The binder covered a largely acidic surface of a DUF6884 domain-containing protein, where strands, loops and neighbouring helices meet around a small hydrophobic patch. The binder was an antibody Fv, and the target sequence may represent just one domain of the full protein.

Target: MEIGLVSCTKSKRDAAASPRDLYDESAFFRKAREYAETHHDDWYILSAKHGLLDPDGPPIDPYDDTLSGAPVARKRDWAQHVATQLQEEHILDDAERLVFHAGRDYYDELIPILTDIDATITTDTPTDGLQFGETLAWYNEQL

Starting design: VH: EVTLKESGPALVKPTQTLTLTCTFSGFSATGPLFKVGWIRQPPGKALEWLANIWAEDVKAYNPSLKNRLTISKDTSKNQVVLTMTNMDPVDTATYYCARLGSRRRIVWGQGTMVTVSS VL: DIQMTQSPSSLSASVGDRVTITCLASEDISNRLAWYQQKPGKAPKLLIYAASILRSGVPSRFSGSGSGTDYTLTISSLQPEDFATYYCQQNRNFPLTFGGGTKVEIK

In silico complex, binder last:
């Protein structure tokens, strides 16, 4: 099973919304969501504040929490929390491939933890090394 | 493997309270992705959503039935319970519980028929 | 509440026919629409999610289209196993609501 993991974004709606709708003001998020919905078997949101989120979960409030520029120790604690959530939800049991639609601040500490849990899982970071505009262009070519 | 099974009385008299239990396996009652709902279908009629329950005891109810419905979960037994007060013959239906969520995570129980008559 | 108006309520068709079922939402649902197939005595089976995305294992003769308030399920070449009742469902806002259903019968 191929699973998409899409990070939260700084741009959020100004009122509570379902997780998939909360980040609608971000062009990155809208494109990553569309890509994940059309290419992956399932997808989930990686939230700096809430960890793993169901895109169709109950409304959550906008928040300012971010991993961008955070200390490695904070990113590592967050990554351990998310890895535990993925295990307890049995997402890793059926996962063959995890595709990260996210920046390095979200996956750099998480990928090693997941690989240690199950070395048979392949991880992909399709927009790694791209600038913001290049990332949007990449999604436009895929969609 | 994810499964859900509805249990409860097949026959209820008018004015009584219906209690239905959804016993599930293959997923956690405490995880951040927990989402179970109840849907009913009167014979020969359309599906009607009743209630949802999420991980942190977040709940939503069909407003046309809100005063009659209570949904809860027992995490130790992997059960979701629906109660519906003041039953009426028009409430005769097949009642389903389902794990809801993203497309591959959606799993329905087989349903249980509840007849309301004197 | 978002009302889902499904049409037709029933239709008769032959194997090989192209079948189109429509679903109108009373307000914009932003593609938050599912299509279900239900056979007598069985639980509903999800066919299409997010208006147009087929669930894995669903035959390619099924397709979904539409946007805003207007949505369509199409079966390009009806097969014997496709005689069933079809429901649309929105999950944009609570309460979650279903269309009235479309019964597809053998002509």
């Amino acid at each position: 099973m191929e699973i998409g993991l899409v990070s939260c974004t700084k741009s959020k709606r100004d009122a509570a919304a379902s997780p998939r709708d909360l980040y609608d003001e971000s062009a990155f998020f809208r494109k990553a969501r569309e890509y994940a919905e059309t290419h992956h078997d399932d997808w989930y949101i990686l939230s700096a504040k809430h960890g793993l989120l169901d895109p169709d979960g109950p409304p959550i409030d906008p928040y300012d929490d971010t991993l961008s520029g955070a200390p490695v120790a904070r990113k590592r604690d967050w990554a351990q929390h998310v890895a535990t959530q993925l295990q307890e939800e049995h997402i890793l049991d059926d996962a063959e491939r995890l595709v990260f639609h996210a920046g390095r601040d979200y996956y750099d500490e998480l990928i090693p933890i997941l690989t240690d849990i199950d070395a048979t899982i392949t991880t992909d970071t399709p927009t790694d090394g791209l600038q913001f505009g290049e990332t949007l262009a990449w999604y436009n070519e895929q969609l | 493997e994810v499964t859900l099974k509805e249990s409860g009385p097949a026959l209820v008299k008018p004015t009584q309270t219906l209690t239905l239990t959804c016993t599930f396996s293959g997923f956690s009652a405490t995880g951040p992705l927990f989402k179970v709902g109840w849907i009913r279908q009167p014979p020969g009629k359309a599906l009607e959503w009743l209630a949802n329950i999420w991980a942190e005891d977040v709940k939503a109810y069909n407003p046309s039935l809100k005063n009659r419905l209570t949904i809860s979960k027992d995490t130790s037994k992997n059960q979701v319970v629906l109660t519906m007060t003041n039953m009426d013959p028009v409430d005769t239906a097949t009642y389903y519980c389902a794990r809801l969520g993203s497309r591959r995570r959606i799993v329905w129980g087989q349903g249980t028929m509840v007849t309301v008559s004197s | 509440d978002i009302q889902m108006t499904q049409s037709p309520s029933s239709l008769s068709a032959s194997v090989g026919d192209r079948v189109t079922i429509t679903c109108l939402a009373s307000e914009d649902i932003s593609n938050r629409l599912a299509w279900y197939q239900q056979k007598p005595g069985k639980a509903p089976k999800l066919l299409i999610y997010a208006a147009s995305i087929l669930r894995s294992g669903v035959p390619s003769r099924f397709s979904g289209s539409g946007s805003g308030t207007d949505y369509t399920l199409t079966i390009s070449s009806l097969q014997p196993e496709d005689f069933a009742t079809y429901y649309c469902q929105q999950n944009r806002n609570f309460p979650l609501t279903f269309g009235g259903g479309t019964k597809v019968e053998i002509k």

Nothing was assayed, so all structures and binding effects here are computed predictions. Binder residues carry H: or L: for the heavy or light chain, and target residues have no prefix. Numbering runs sequentially along each chain and follows no antibody scheme.

## Trial 1: H:Phe34Arg

H:Phe34, in CDR-H1, only grazed Glu89. When arginine was introduced, the predicted complex was weaker than with the starting design. The new side chain could not be placed reliably, so contacts do not explain the loss, though the ring may have supported its own loop.

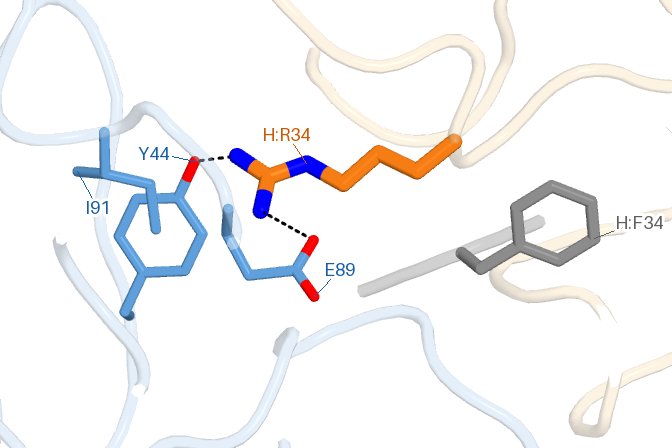
H:Phe34Arg near Tyr44, Glu89 and Ile91, with the old side chain in gray, the new one in orange and target residues in blue. Throughout, dashed lines are the polar contacts of just the one model drawn; a bond that most other predictions lack is treated as absent in the text.

## Trial 2: H:Leu33Phe

H:Leu33, in CDR-H1, nestled against Tyr44, Leu52, Asp54 and Glu89, and its backbone hydrogen-bonded to Glu89. Due to the phenylalanine substitution, the modelled interaction was severely undermined. No dependable arrangement emerged, but a rigid ring was plausibly too bulky for a site that accommodated leucine.

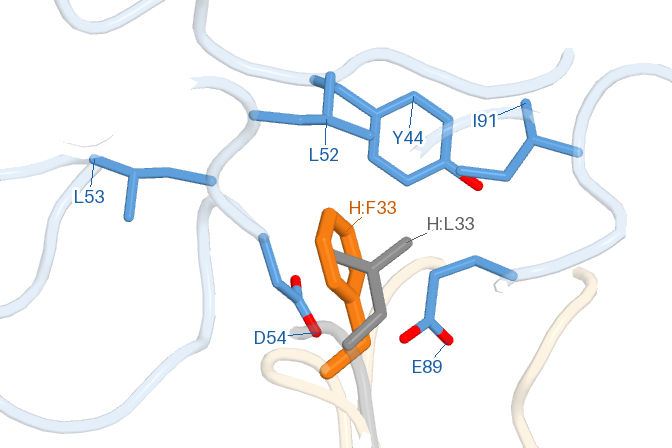
H:Leu33Phe among the target's Tyr44, Leu52, Leu53, Asp54, Glu89 and Ile91.

## Trial 3: H:Phe34His

Histidine replaced H:Phe34, whose only contact was a faint one with Glu89. The predicted consequence was that binding worsened. The bound geometry was uncertain, though the result suggests that a smaller, polar ring could not stand in for a hydrophobic one.

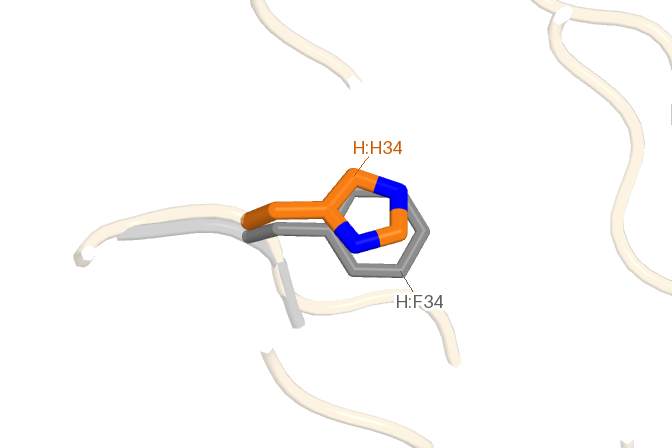
H:Phe34His, with no target residue near enough to draw.

## Trial 4: L:Arg55Tyr

L:Arg55, in CDR-L2, had no consistent contact with the target. With tyrosine there, predicted affinity declined from the best design so far. There was no trustworthy structure to explain why, although arginine may have offered long-range attraction to the acidic surface.

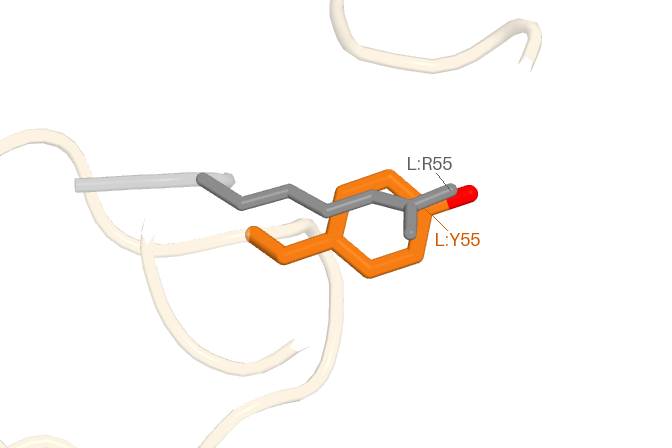
L:Arg55Tyr, with no target residue within drawing range.

## Trial 5: H:Arg105Lys

H:Arg105, in CDR-H3, lay against Tyr44 and formed a salt bridge with Glu89. Put simply, lysine was predicted to make this binder stick less tightly. Its placement was unresolved. Since the charge was conserved, the loss probably reflected arginine's flat guanidinium group, which can rest on a ring while engaging a carboxylate.

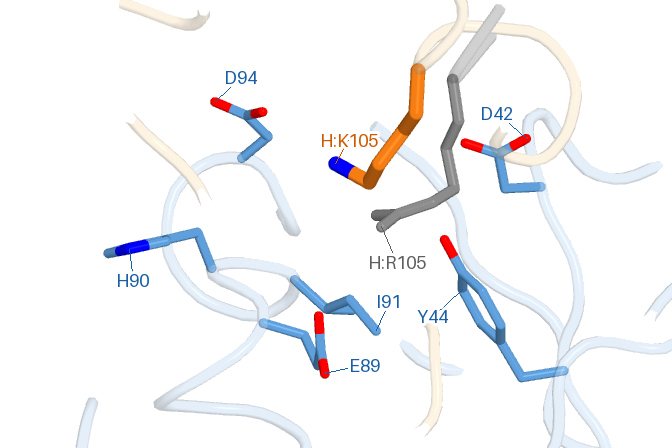
H:Arg105Lys with target residues including Asp42, Tyr44, Glu89 and His90.

## Trial 6: H:Phe34Thr

Threonine took the place of H:Phe34, at the fringe of Glu89. The computed effect was that binding got much weaker. No reliable contacts could be read. A small, beta-branched residue may have left the loop poorly supported, which would explain how a position with so little target contact could matter.

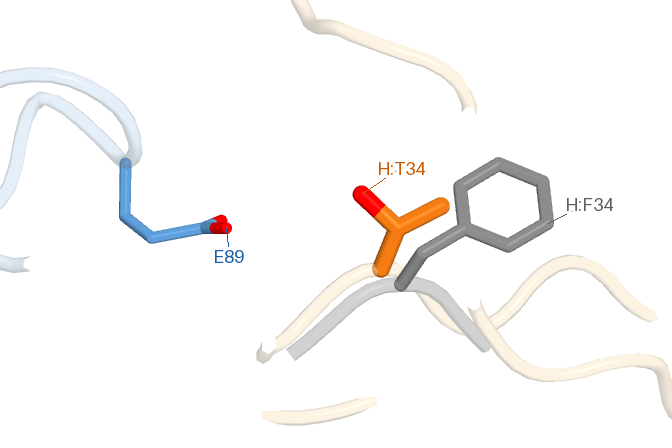
H:Phe34Thr beside the target's Glu89.

## Trial 7: H:Pro32Lys

H:Pro32, in CDR-H1, rested on the helical residues Gln85 and Glu89. When lysine was introduced, the modelled complex was weaker. The lysine had no well-defined position. Proline restricts the backbone, and its compact fit was perhaps worth more than a positive charge near Glu89.

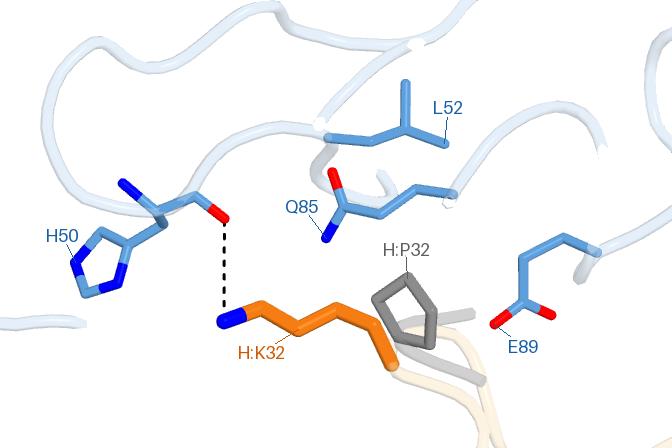
H:Pro32Lys with the target's His50, Leu52, Gln85 and Glu89.

## Trial 8: L:Tyr49Gln

The framework residue L:Tyr49 made no persistent target contact. The change to glutamine left the predicted interaction essentially undisturbed, and the starting design remained the best so far. Glutamine brushed Asp56, while H:Arg103 lost its hydrogen bond to the Glu37 backbone. These shifts were presumably minor or offsetting.

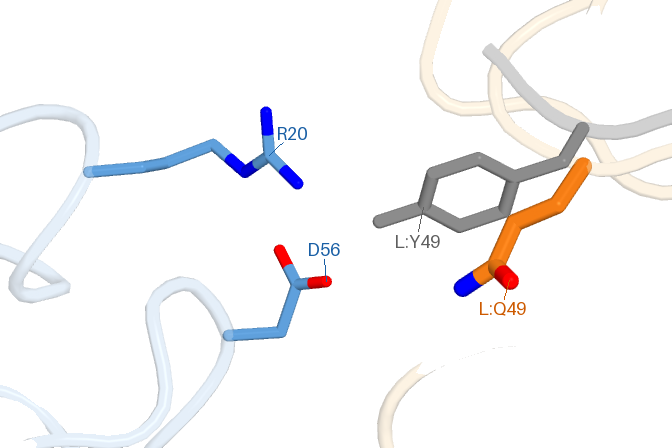
L:Tyr49Gln near the target's Arg20 and Asp56.

## Trial 9: H:Lys35Gln

Glutamine replaced H:Lys35, a CDR-H1 residue in marginal contact with Asp56. As a consequence, predicted binding improved greatly, and the substitution was carried forward.

H:Gln35 only skimmed Asp54, Asp56 and Gly57, while H:Arg104 gained a salt bridge with Asp42. Such light local contacts hardly explain so large a gain. Possibly the lysine paid a price for shedding water at the interface without forming a good ion pair, a cost that a neutral amide would reduce.

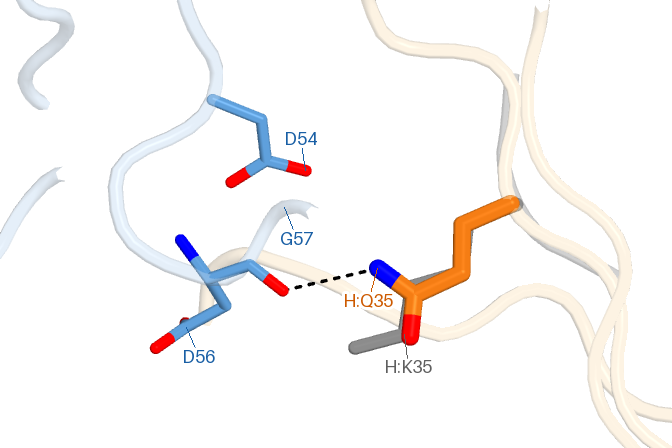
H:Lys35Gln alongside the target's Asp54, Asp56 and Gly57.

## Trial 10: H:Leu33Asn

H:Leu33 now touched Leu53 as well as Tyr44, Leu52, Asp54 and Glu89, and kept its backbone hydrogen bond to Glu89. With asparagine, predicted affinity fell far below that of the best design so far. The variant had no convincing bound arrangement. Asparagine is close to leucine in size but polar, so together with phenylalanine it suggests that this patch needed both hydrophobicity and a particular shape.

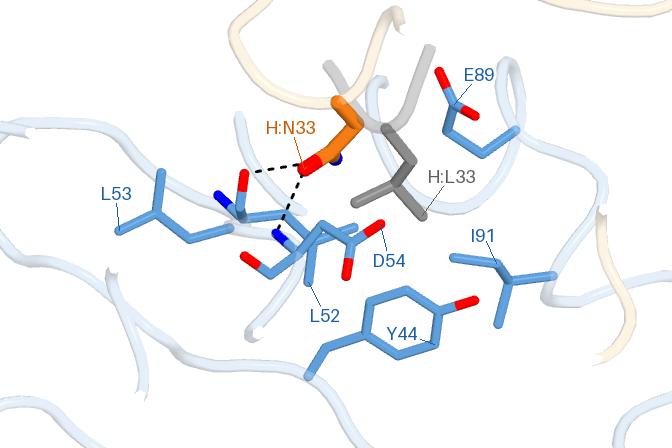
H:Leu33Asn amid the target's Tyr44, Leu52, Leu53, Asp54, Glu89 and Ile91.

## Trial 11: H:Arg104Ser

H:Arg104, in CDR-H3, pressed against Met1, Asp41 and Asp42, forming a salt bridge with Asp42. Put simply, serine was predicted to make the binder stick more tightly, and it was kept alongside H:Gln35.

Serine retained the Met1 contact and hydrogen-bonded to Asp42 through both its side chain and its backbone. H:Ser102 gained contact with Tyr44, and H:Arg103 gained contact with Glu37 and a hydrogen bond from its backbone to Asp42. The small residue probably let the loop settle closer to the target strand, outweighing the lost salt bridge.

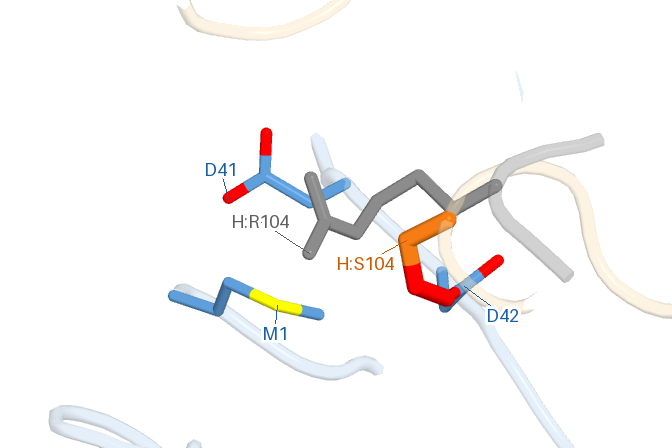
H:Arg104Ser with the target's Met1, Asp41 and Asp42.

## Trial 12: H:Arg103Gln

H:Arg103, in CDR-H3, leaned on Glu37 and hydrogen-bonded to the backbones of Glu37, His40 and Asp41, while its own backbone bonded to Asp42. The expected effect of glutamine was that binding got neither appreciably stronger nor weaker, so arginine stayed.

Of those contacts, only the bond to Asp42 survived. However, H:Ser102 gained a hydrogen bond to Tyr44 and H:Ser104 settled against Asp42, so the neighbours may have compensated.

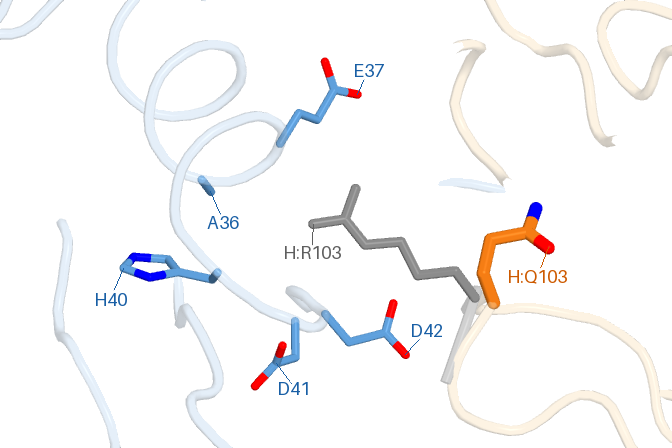
H:Arg103Gln near the target's Ala36, Glu37, His40, Asp41 and Asp42.

## Trial 13: H:Pro32Ile

At this stage H:Pro32 sat against Leu52, Gln85 and Glu89. When isoleucine was introduced, the computed complex was weaker.

Isoleucine contacted Leu52, Leu53 and Glu89, with a backbone hydrogen bond to Glu89, and H:Leu33, H:Gln35 and H:Trp54 picked up contacts too. But H:Leu33 lost Leu52 and its own bond to Glu89, and H:Ser102 lost Tyr44. Removing proline apparently shifted the loop, and the new contacts did not repay the disturbance.

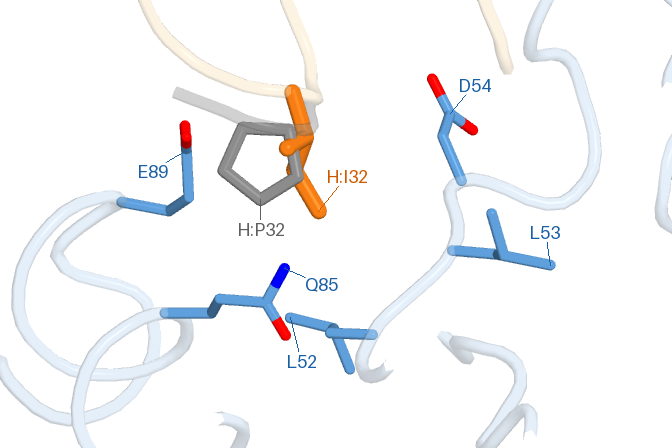
H:Pro32Ile with the target's Leu52, Leu53, Asp54, Gln85 and Glu89.

## Trial 14: H:Arg103His

Histidine replaced H:Arg103, which reached the backbones of Glu37, His40 and Asp41 and also bonded to Asp42. Predicted binding held about level, and the substitution was not kept.

Histidine hydrogen-bonded to the Asp41 backbone, and both it and H:Ser104 lay against Asp42. L:Tyr49 lost a hydrogen bond it had by then made to the Asp41 backbone. As with glutamine, arginine's extensive network seemed replaceable.

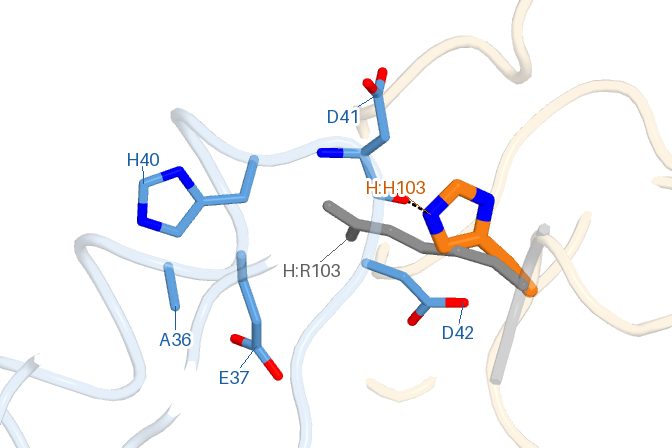
H:Arg103His beside the target's Ala36, Glu37, His40, Asp41 and Asp42.

## Trial 15: L:Ile53Val

L:Ile53, in CDR-L2, rested against Thr38 on a target helix. Due to the valine substitution, the predicted interaction was reinforced, and this became the best design so far.

Valine made only glancing contact with Glu37 and Thr38. H:Ser102 gained hydrogen bonds to Asp42 and Tyr44, and H:Ser104 closed against Asp42. Meanwhile, H:Arg103 gave up its packing against Glu37 and its backbone bond to Asp42, and L:Tyr49 lost its bond to the Asp41 backbone. Trimming one carbon may have allowed CDR-H3 to seat better, though the mixed changes leave the cause uncertain.

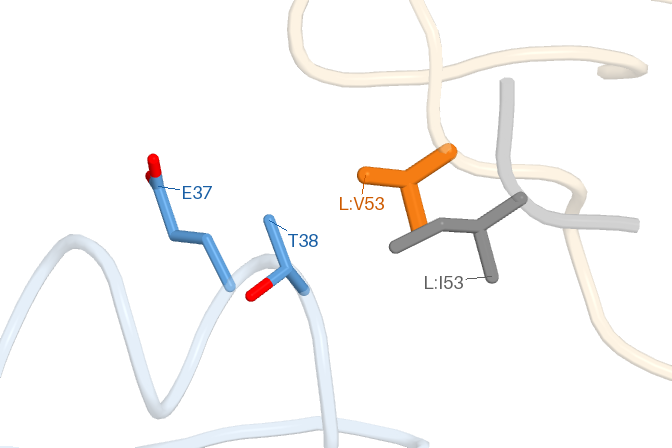
L:Ile53Val next to the target's Glu37 and Thr38.

## Trial 16: L:Asn91His

L:Asn91, in CDR-L3, just reached Asp56. With histidine, predicted affinity showed no real departure from the best design so far, and asparagine stayed. Histidine made no lasting target contact, suggesting that the original touch contributed little.

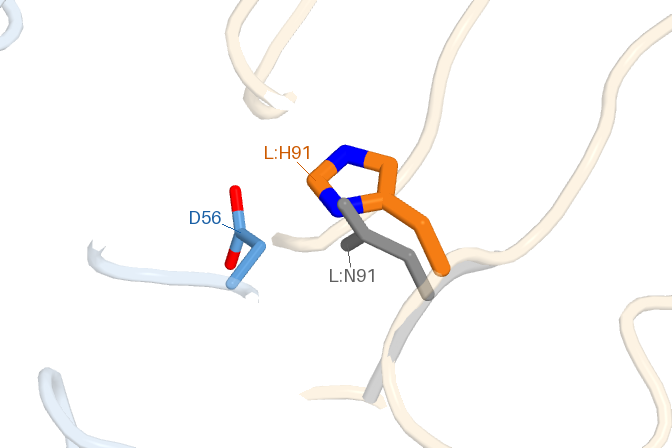
L:Asn91His near the target's Asp56.

## Trial 17: H:Ser104Lys

H:Ser104 fitted against Met1 and Asp42, holding Asp42 through side-chain and backbone hydrogen bonds. The predicted effect of lysine was that binding got much weaker.

Lysine touched Met1, Asp41 and Asp42 but made neither those bonds nor a salt bridge. Hydrogen bonds also vanished from H:Ser102 to Tyr44, from H:Arg103 to the Asp41 backbone and from H:Arg105 to the Glu89 backbone. H:Arg103 regained its packing against Glu37, while L:Arg92 came near the like-charged Arg13. As with arginine, a long side chain here probably kept the loop from lying close.

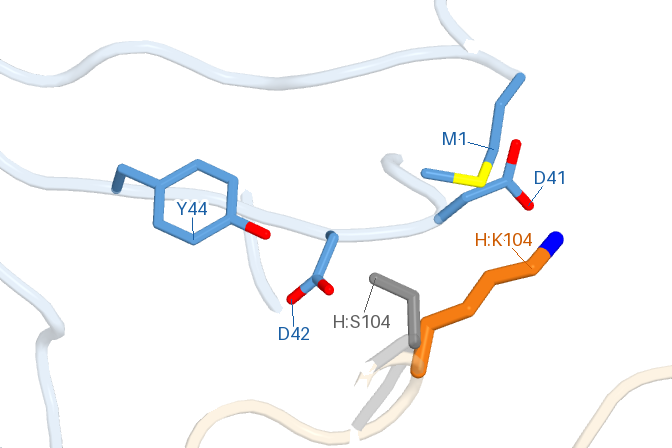
H:Ser104Lys with the target's Met1, Asp41, Asp42 and Tyr44.

The best design overall carried H:Lys35Gln/H:Arg104Ser/L:Ile53Val. It was predicted to bind far better than the starting design, and its interface was modelled with confidence.

Final design: VH: EVTLKESGPALVKPTQTLTLTCTFSGFSATGPLFQVGWIRQPPGKALEWLANIWAEDVKAYNPSLKNRLTISKDTSKNQVVLTMTNMDPVDTATYYCARLGSRSRIVWGQGTMVTVSS VL: DIQMTQSPSSLSASVGDRVTITCLASEDISNRLAWYQQKPGKAPKLLIYAASVLRSGVPSRFSGSGSGTDYTLTISSLQPEDFATYYCQQNRNFPLTFGGGTKVEIK

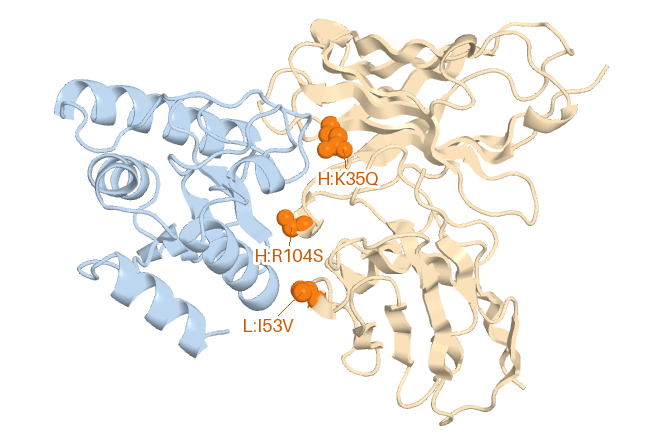
The whole final complex, with the target in pale blue, the binder in pale orange and the side chains that differ from the start as orange spheres.

The predictions favored an interface carried mainly by CDR-H1 and CDR-H3. In CDR-H1, that meant a medium-sized aliphatic side chain, H:Leu33, on the Tyr44, Leu52 and Leu53 patch, flanked by rigid H:Pro32 and hydrophobic H:Phe34, with neutral glutamine at H:35. In CDR-H3, it meant a small hydrogen-bonding residue at H:104 against Asp42, and arginine at H:105 spanning Tyr44 and Glu89. On the light chain, they favored the smaller valine at L:53 and keeping L:Arg55.

H:103, L:49 and L:91 tolerated the substitutions tried. H:Ser102 bonded to Asp42 and Tyr44, H:Trp54 and H:Val58 covered Pro58, and L:Arg32 paired with Asp21, but these positions were never varied.

The changes to avoid, by these predictions, were an aromatic or polar residue at H:33, loss of the proline or phenylalanine beside it, and positive charge added merely because the target is acidic. Lysine or arginine fared worse than the preferred neutral residue at H:32, H:34, H:35 and H:104, where close fit appeared to matter more than opposite charge.